# Reshaping an antibody interface with dihydrofolate reductase

The target was a bacterial dihydrofolate reductase: MSKPRISIIVGAAENNVIGHKGDMPWKVSADLKNFKKITLGKPIIMGRKTFESIGRPLPGRRNIVITRNPDWKAEGVDVFPSLEAAIEATSDSEEVMIIGGGELYKIAMPMADRVYLTRIHANPQGDTWFPELPETIWKTTETSPIPGSEKDTASASFMVLERQ

The starting antibody Fv, numbered sequentially along its heavy (H:) and light (L:) chains, was: VH: QVQLVQSGAEVKKPGASVKVSCKASGYTSILSFFHWVRQAPGQGLEYMGWIFEVEGVTNYAQKFQGRVTMTRDTSISTVYMEVRRLRSDDTAVYYCATLTFSRAVWGQGTLVTVSS VL: DIVMTQSPSSLSASVGDRVTITCRASQNIYIWLHWYQHEPGKAPKLLIYAASNLAGGVTSRFSGSGSGTDFTLTISTLQPEDFATYYCLQVNRETFTFGGGTKVDIK

Computed backbone of the complex, before any changes:
């Protein structure tokens, strides 16, 4: 069985904040086009709290939720007790997408091959962080600006990083 | 914190269309679903459908299929709901909302009156 | 679409009463039912999410129970501000569905 490429997609501030009290402390609307392009048609893997904050399965892709609660179920969702089990169950896919949250990003980071990063050019207060991406391990292979919107609270860049 | 601000009240004739806007201010997730709900005078809450803002994918309740179109403009954090071929029984207050499992944020509502 | 059958459609009660409202789903919706309080002219207010969890800022005299197809909202000691219409909402399927509502009137 071949192993899929394990990819992370995340929006993180300069100080690596990804959340505060269950919300993100910034707004960047233009990143949305990249999300669809990157994740559509691929399995997406998330923690239970992240799924519950979205409120329904994302259309057009296999939705996978990681939880240790064997009784947790939702329509349209495949449930696994661990990230490793979820990756094994997606061995026929070329790429799987880890979409959060913070605890799952920490678990995934040692095994991830690629990071699709929206870098928010701000330093907000937060209580949830994305792990460091040292340049000794991660090579930036694409950088592009994210076009501003009328009510954006910060500027942002889109980056693709590959494990060296 | 998220706020949803809707466009103002409208009076329309039967057969016309109405397009209600819903602008999100404050933070919203890139994974936000925007829902539309209406309440006609003397009636209960009626679910109309949703739009997945980031991708523009929509799903409509069976009753509204074919007459309702939901769209969005991500650059201004705004979603739209249009009802075509209006009838007098489309008179209602129309709400947009973000409805997650643990949180709900509602717009202030938009009264649409359909009369000759 | 899933049909939500809510009962009663209305009730009269006094301050201090215990009030029970039920919803039944036409199909298994696991725990994915929410309860809302609604006053005309205002946006709906989330009371209970995922069958039994109290929403932020909601008084503990509200409680919810049930799973599968049968769900209950309870107000343990009715207060003057609780006279409103209550709706269940299933959030399990592609399209959400409200129950018909229960109007709670002062006796």
């Amino acid at each position: 069985m071949s192993k899929p490429r394990i990819s992370i997609i995340v929006g993180a501030a300069e100080n690596n904040v990804i959340g505060h009290k269950g919300d993100m402390p910034w707004k960047v609307s233009a990143d949305l086009k990249n999300f669809k392009k990157i994740t559509l048609g691929k399995p997406i893997i998330m923690g239970r709290k992240t799924f519950e904050s979205i409120g329904r399965p994302l259309p057009g892709r296999r939705n996978i939720v990681i939880t240790r609660n064997p009784d947790w179920k939702a329509e349209g969702v495949d449930v696994f007790p661990s990230l490793e089990a979820a990756i094994e169950a997606t061995s026929d896919s070329e790429e799987v997408m880890i979409i959060g949250g913070g605890e799952l990003y920490k678990i995934a980071m040692p095994m991830a091959d690629r990071v699709y990063l929206t870098r928010i050019h701000a330093n907000p207060q937060g209580d949830t962080w994305f792990p460091e991406l040292p340049e000794t391990i991660w090579k930036t292979t694409e950088t592009s600006p994210i076009p501003g919107s009328e009510k954006d609270t910060a500027s942002a860049s889109f980056m693709v990083l590959e494990r060296q | 914190q998220v706020q949803l601000v809707q466009s103002g009240a409208e009076v329309k004739k039967p057969g016309a269309s109405v397009k209600v806007s819903c602008k999100a201010s404050g933070y919203t997730s890139i994974l936000s679903f925007f829902h539309w709900v209406r309440q006609a005078p003397g009636q209960g809450l009626e679910y109309m459908g949703w739009i997945f803002e980031v991708e523009g994918v929509t799903n409509y309740a069976q009753k509204f299929q074919g007459r309702v179109t939901m769209t969005r403009d991500t650059s201004i954090s705004t979603v739209y709901m249009e009802v075509r071929r209006l009838r007098s029984d489309d008179t209602a207050v129309y709400y947009c909302a973000t409805l997650t499992f643990s949180r709900a944020v509602w717009g202030q509502g938009t009264l649409v009156t359909v009369s000759s | 679409d899933i049909v939500m059958t809510q009962s009663p459609s209305s009730l009269s009660a006094s301050v201090g009463d215990r009030v029970t409202i039920t919803c039944r789903a036409s199909q298994n919706i696991y725990i994915w039912l929410h309860w809302y309080q609604h006053e005309p002219g205002k946006a709906p207010k989330l009371l209970i999410y995922a069958a039994s969890n109290l929403a932020g800022g909601v008084t503990s005299r509200f409680s919810g129970s049930g799973s599968g197809t049968d769900f209950t909202l309870t107000i343990s000691t009715l207060q003057p501000e609780d006279f409103a219409t209550y709706y269940c909402l299933q959030v399990n399927r592609e399209t959400f569905t409200f129950g018909g509502g229960t109007k709670v009137d002062i006796k």

All structures and binding effects here were computed rather than measured, and only experiments could confirm them.

## The heavy-chain loops and their neighbours

The first candidate was H:Trp50→Arg + L:Arg93→Met. In the starting design, the initial reference, these residues lay against target Arg56 and Glu75, respectively (target residues carry no prefix). Predicted binding trailed far behind the reference's, and no reliable pose emerged. Placing arginine beside Arg56 and removing it beside Glu75 may both have been electrostatically costly.

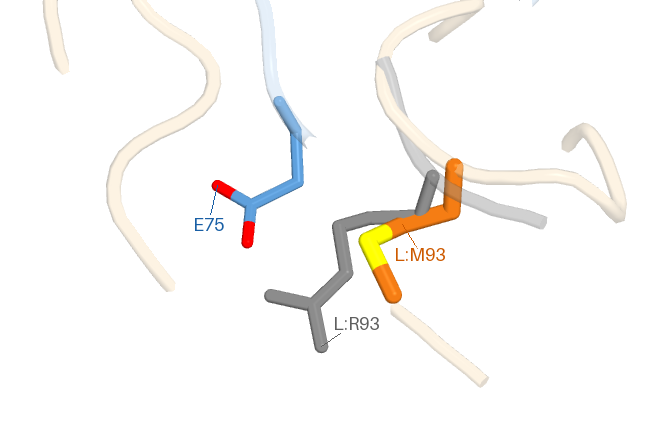
L:Arg93→Met near target Glu75, with the old side chain gray, the new one orange and the target blue. The close-ups each come from a single predicted structure, whose polar contacts are dashed; only those that persist from model to model count as bonds in the text.

H:Ile30→Thr + H:Phe52→Tyr changed an isoleucine touching Leu32 and Phe35 and a phenylalanine touching Leu58 and Pro59. The pair seemed to leave modelled affinity much lower. The antibody could not be placed confidently, perhaps because hydroxyl groups suited these hydrophobic patches poorly.

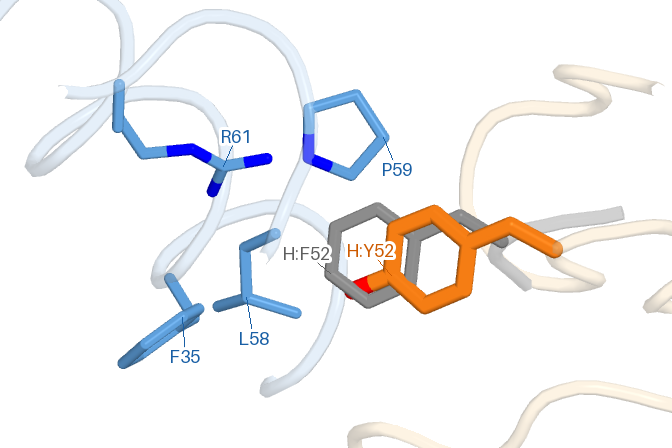
H:Phe52→Tyr beside target Phe35, Leu58, Pro59 and Arg61.

In H:Val54→Thr + H:Leu99→Phe, the valine had rested on Leu32, while the leucine had no steady target contact. As I read the prediction, this was a large loss for binding. Without a dependable pose, added polarity near Leu32 and crowding within the antibody both remained possible causes.

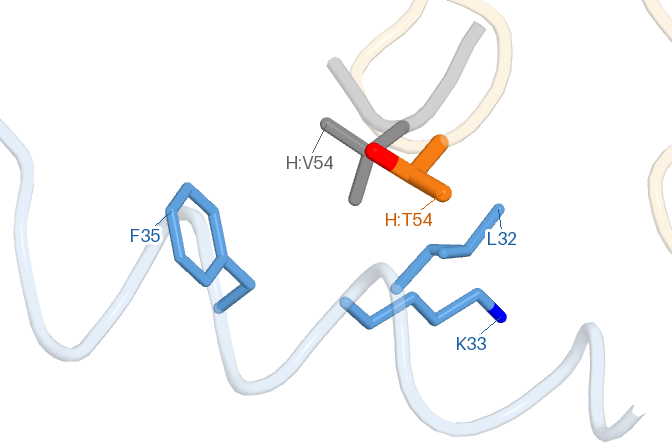
H:Val54→Thr near target Leu32, Lys33 and Phe35.

H:Leu31→Ile + H:Val54→Ile altered the leucine against Phe35 and Ile54, along with the valine on Leu32. Computed binding resembled that of the reference, which was kept. H:Ile31 retained both partners and reached Leu58, and H:Ile54 still met Leu32, suggesting that similar aliphatic side chains could do the same job.

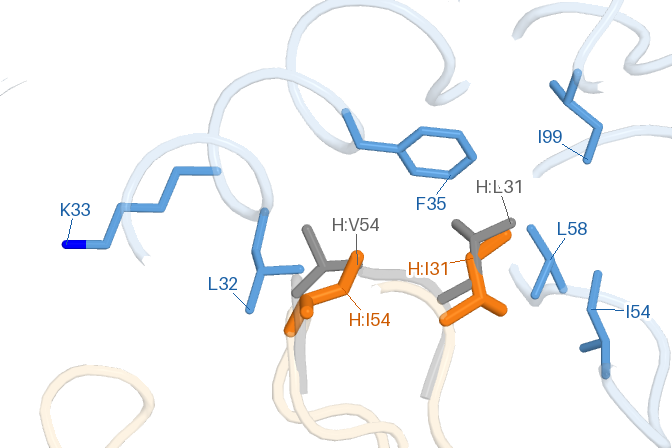
H:Leu31→Ile + H:Val54→Ile among target Leu32, Phe35, Ile54 and Leu58.

H:Glu55→Leu replaced a CDR-H2 residue that lay along Lys36 and formed a salt bridge with Arg61. Expected affinity appeared to fall steeply, and the binding mode became uncertain. Leucine cannot pair with a positive charge, so the missing carboxylate was the likely reason.

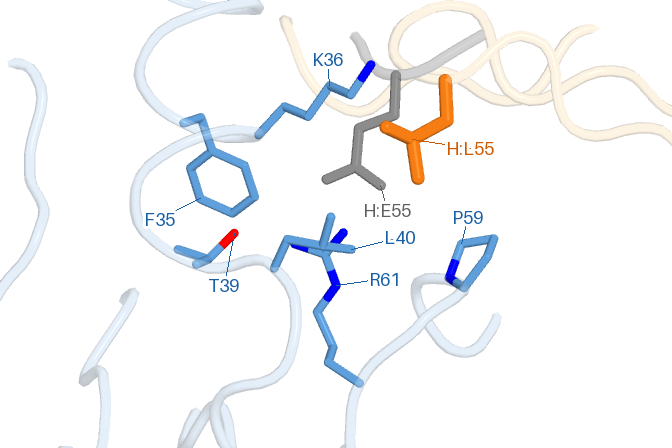
H:Glu55→Leu beside target Lys36 and Arg61.

H:Leu31→Ala + H:Phe33→Thr changed two CDR-H1 residues, the first touching Phe35 and Ile54, the second spanning Ile54, Arg56, Leu58 and Pro59. To my eye, this was a major loss for predicted binding. No convincing complex formed, plausibly because the smaller side chains left a hydrophobic surface poorly covered.

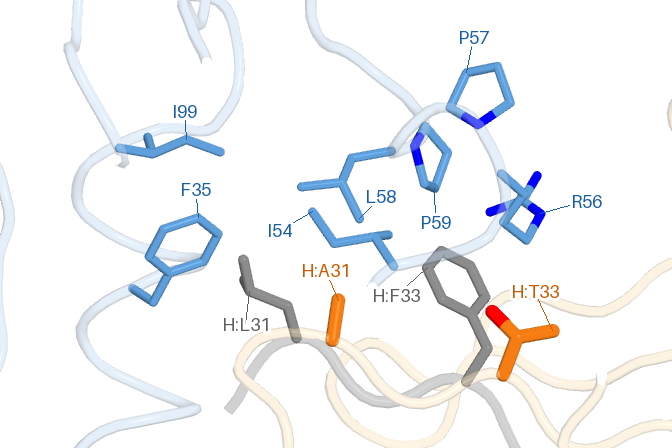
H:Leu31→Ala + H:Phe33→Thr facing target Phe35, Ile54, Arg56, Leu58 and Pro59.

Next came H:Tyr27→Ser + H:Thr100→Met. The tyrosine had contacted Met24 and Trp26, and the threonine Ser53. Modelled binding fell far short of the reference's, with no trustworthy pose. Lost aromatic packing, added bulk near Ser53 or both could have been responsible.

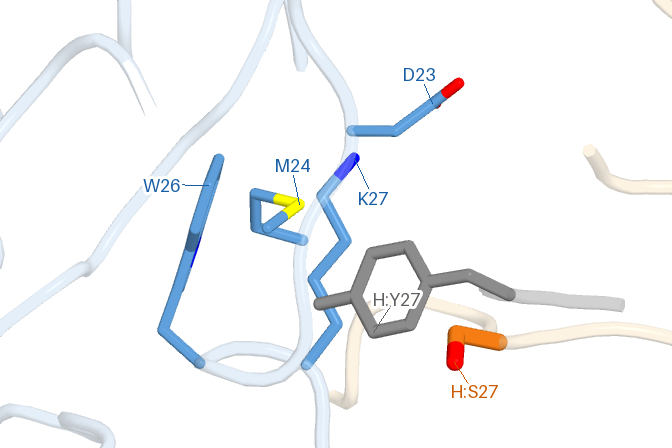
H:Tyr27→Ser near target Met24 and Trp26.

H:Glu55→Pro + H:Phe101→Leu replaced the partner of Lys36 and Arg61, and a CDR-H3 ring against Phe51, Glu52 and Gly55. Together they seemed to leave computed affinity far lower, and the pose was unresolved. Losing H:Glu55 had already been costly, and proline also restricts the backbone, so the result said little about H:Leu101.

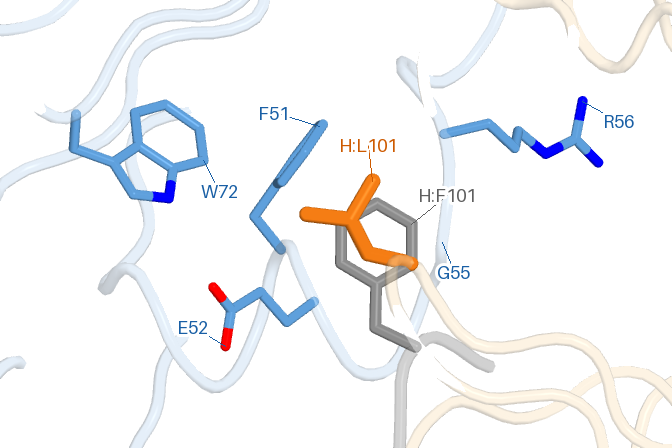
H:Phe101→Leu beside target Phe51, Glu52 and Gly55.

H:Phe52→Ile + H:Val54→Ile changed the ring over Leu58 and Pro59 and the valine on Leu32. I saw a heavy loss for predicted binding, with no credible placement of the antibody. Since H:Ile54 had been tolerated earlier, removing the ring was the likelier cause, though it was not tested alone.

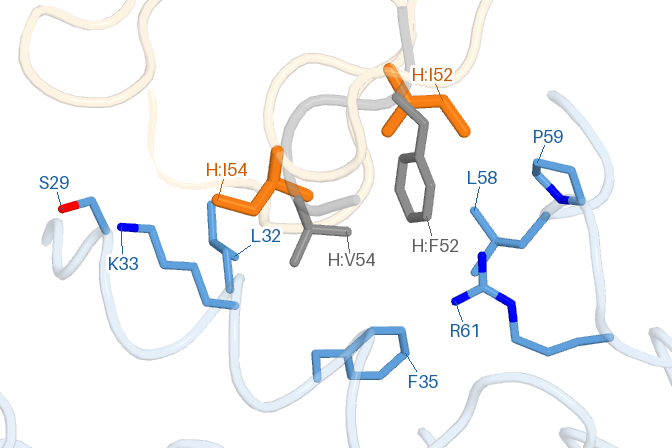
H:Phe52→Ile + H:Val54→Ile near target Leu32, Phe35, Leu58 and Pro59.

## CDR-H3 and the light chain

In H:Ser102→Ile + L:Arg93→Lys, the serine had lacked a steady target partner, and the arginine had leaned on Glu75. Predicted binding far surpassed the reference's, and this candidate became the new reference. H:Ile102 packed against Glu52, and L:Lys93 formed a salt bridge with Glu75. Nearby, H:Thr100 gained a hydrogen bond to the Glu52 backbone and contact with Ile54, while H:Phe101 reached Ala74. Closer loop packing and better charge pairing probably helped, but the two mutations' contributions could not be separated.

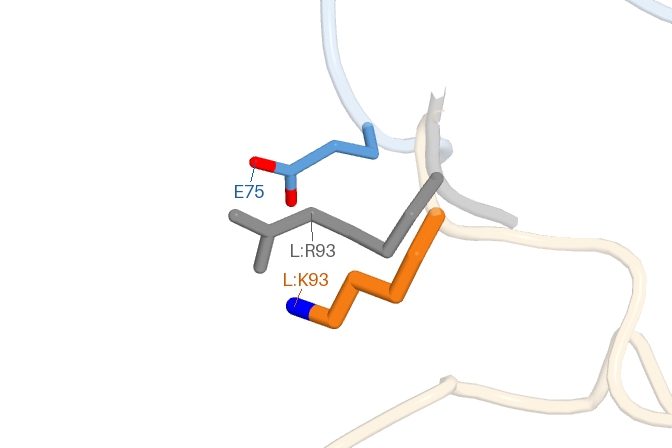
L:Arg93→Lys beside target Glu75.

H:Thr100→Phe replaced the threonine that now bonded to the Glu52 backbone and touched Ser53 and Ile54. It appeared to leave modelled affinity much lower. The ring found no steady target contact, and H:Phe101 lost Phe51, Ala74 and its backbone hydrogen bond with Glu52. The bulk probably displaced CDR-H3, outweighing contacts gained between L:Trp32 and Phe51 and between L:Glu94 and Arg56.

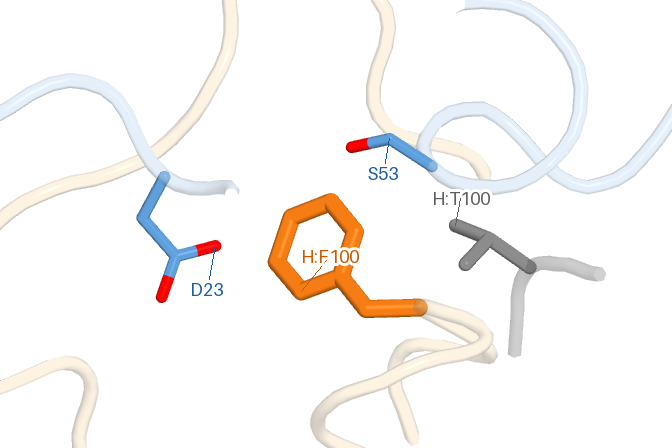
H:Thr100→Phe near target Asp23 and Ser53.

L:Tyr30→Gly changed a CDR-L1 residue lying over Lys73 and Ala74. By my reading, it was a loss for computed binding. Glycine made no lasting contact, L:Trp32 left Ala74, H:Ile30 left Met24, and H:Thr100 lost its hydrogen bond. Although L:Asn92 bonded to Glu75 and L:Glu94 paired with Arg56, the tyrosine seemed to have steadied the wider interface.

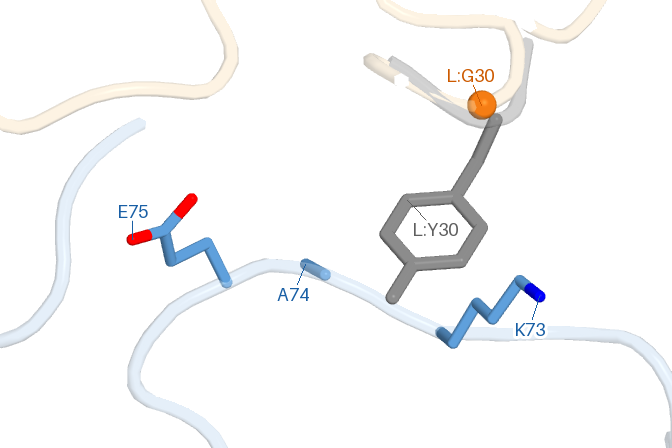
L:Tyr30→Gly beside target Lys73, Ala74 and Glu75.

H:Phe101→Leu then came alone, replacing the ring against Phe51, Glu52, Gly55 and Ala74. Expected binding exceeded the reference's, and the mutation was carried forward. Leucine kept the backbone hydrogen bond with Glu52 and every partner except Ala74, while L:Glu94 gained a salt bridge with Arg56. Aromaticity seemed unnecessary here, and the smaller side chain may have fitted more easily. This also pointed to H:Pro55 as the problem in the earlier pairing.

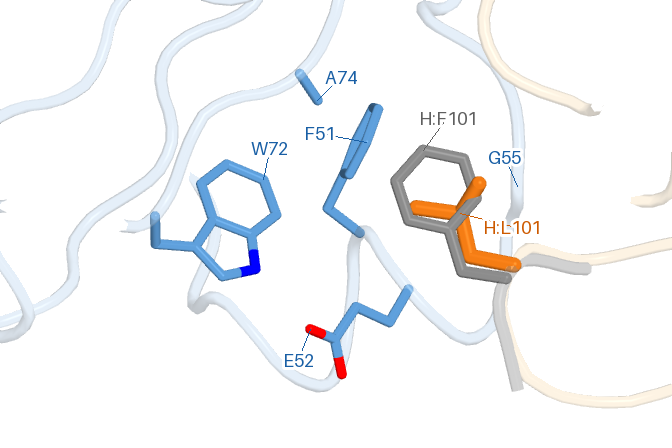
H:Phe101→Leu among target Phe51, Glu52, Gly55, Trp72 and Ala74.

## CDR-H1, CDR-H2 and CDR-L3

H:Val54→Ile + L:Glu94→Tyr altered the valine on Leu32 and the glutamate paired with Arg56. Predicted affinity seemed to stay about where it was, so the reference stood. H:Ile54 touched both Leu32 and Phe35, but L:Tyr94 only grazed Arg56 and Pro59, and H:Leu101 lost Gly55. Either the effects cancelled or none mattered much.

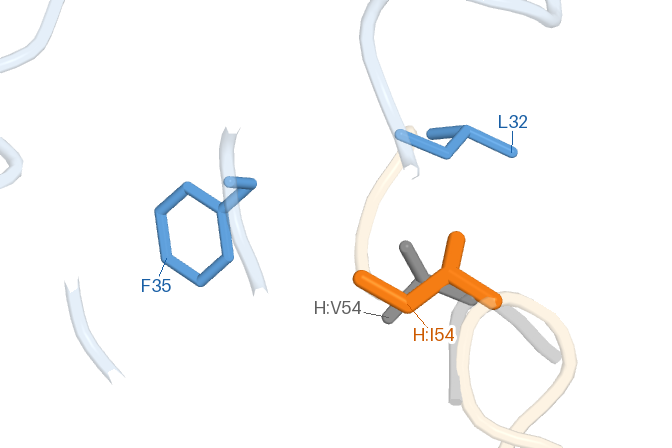
H:Val54→Ile beside target Leu32 and Phe35.

In H:Thr28→Leu + H:Val54→Ala, the threonine had brushed Met24, Trp26 and Lys27, and the valine had met Leu32. I read this as a gain for modelled binding, and the candidate became the reference. H:Leu28 only skimmed Met24, H:Ala54 still touched Leu32, and H:Ile30 lost Phe35. These contacts did not explain the gain or show which mutation supplied it.

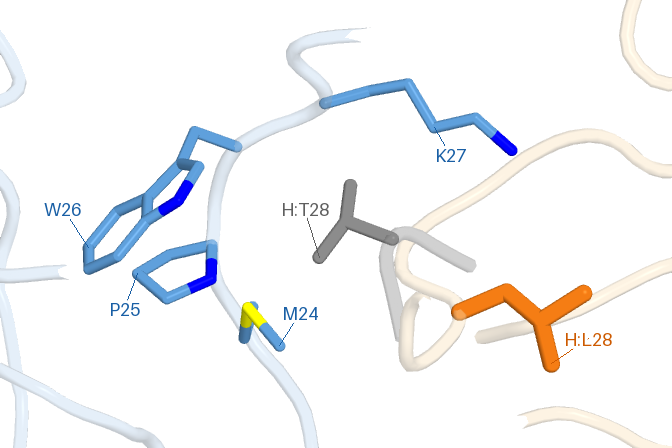
H:Thr28→Leu near target Met24, Pro25, Trp26 and Lys27.

H:Leu31→Pro + H:Glu55→Leu replaced the leucine against Phe35, Ile54 and Leu58 and the glutamate beside Lys36 and Arg61. Computed binding lagged far behind the reference's, with no reliable pose. H:Glu55→Leu had been damaging alone, and proline may also have distorted CDR-H1.

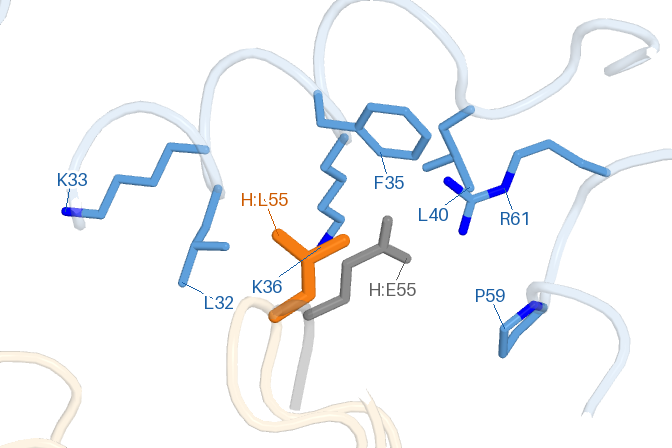
H:Glu55→Leu near target Phe35, Lys36 and Arg61.

H:Phe33→Leu + L:Asn92→Leu changed the ring across Ile54, Arg56, Leu58 and Pro59 and an amide hydrogen-bonded to the Glu75 backbone. The pair appeared to lower expected affinity sharply, leaving the complex ill-defined. Leucine offers neither a broad flat face nor a side-chain hydrogen bond, so either mutation could have contributed.

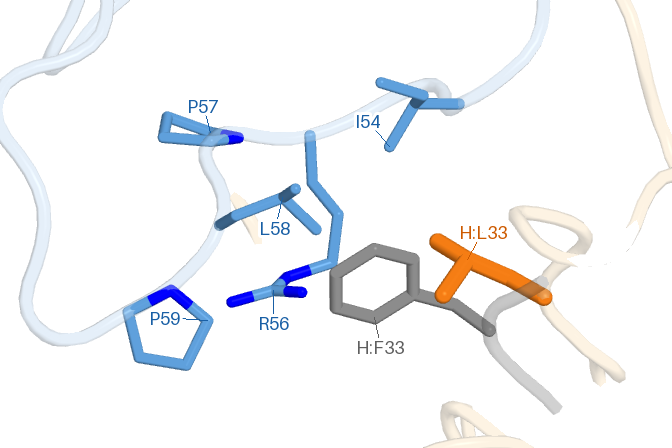
H:Phe33→Leu facing target Ile54, Arg56, Leu58 and Pro59.

## The whole interface

The best design carried H:Thr28→Leu + H:Val54→Ala + H:Phe101→Leu + H:Ser102→Ile + L:Arg93→Lys. It had a confidently modelled interface and was predicted to bind far better than the start.

Its sequence was: VH: QVQLVQSGAEVKKPGASVKVSCKASGYLSILSFFHWVRQAPGQGLEYMGWIFEAEGVTNYAQKFQGRVTMTRDTSISTVYMEVRRLRSDDTAVYYCATLTLIRAVWGQGTLVTVSS VL: DIVMTQSPSSLSASVGDRVTITCRASQNIYIWLHWYQHEPGKAPKLLIYAASNLAGGVTSRFSGSGSGTDFTLTISTLQPEDFATYYCLQVNKETFTFGGGTKVDIK

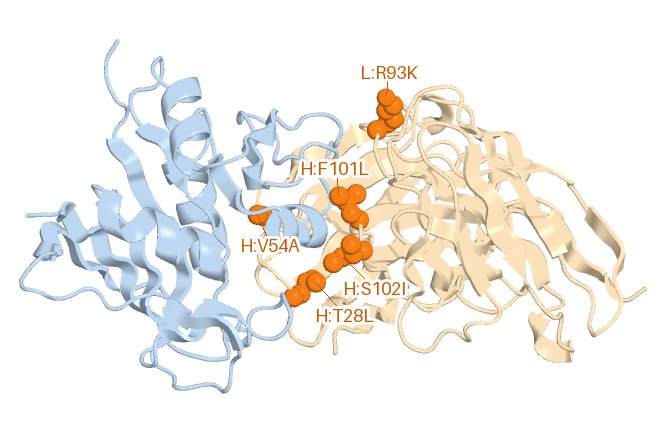
The final complex, with the target pale blue, the antibody pale orange and the mutated side chains as orange spheres.

The predictions favored hydrophobic cover over target Leu32, Phe35, Ile54, Leu58 and Pro59, supplied by aliphatic H:Ile30 and H:Leu31 and aromatic H:Phe33, H:Trp50 and H:Phe52. Alanine, valine and isoleucine were all accommodated at H:54. Candidates that made this cluster more polar or removed its rings fared badly, although each carried two mutations.

Around target Glu52, they favored compact H:Thr100 followed by aliphatic H:Leu101 and H:Ile102, with the backbone hydrogen bond from H:Leu101 intact. Elsewhere they favored an acid at H:55 for Arg61, lysine at L:93 for Glu75, and tyrosine at L:30 over Lys73 and Ala74. The clearest changes to avoid, each tested alone, were removing the charge at H:55, putting a bulky ring at H:100 and stripping the side chain from L:30.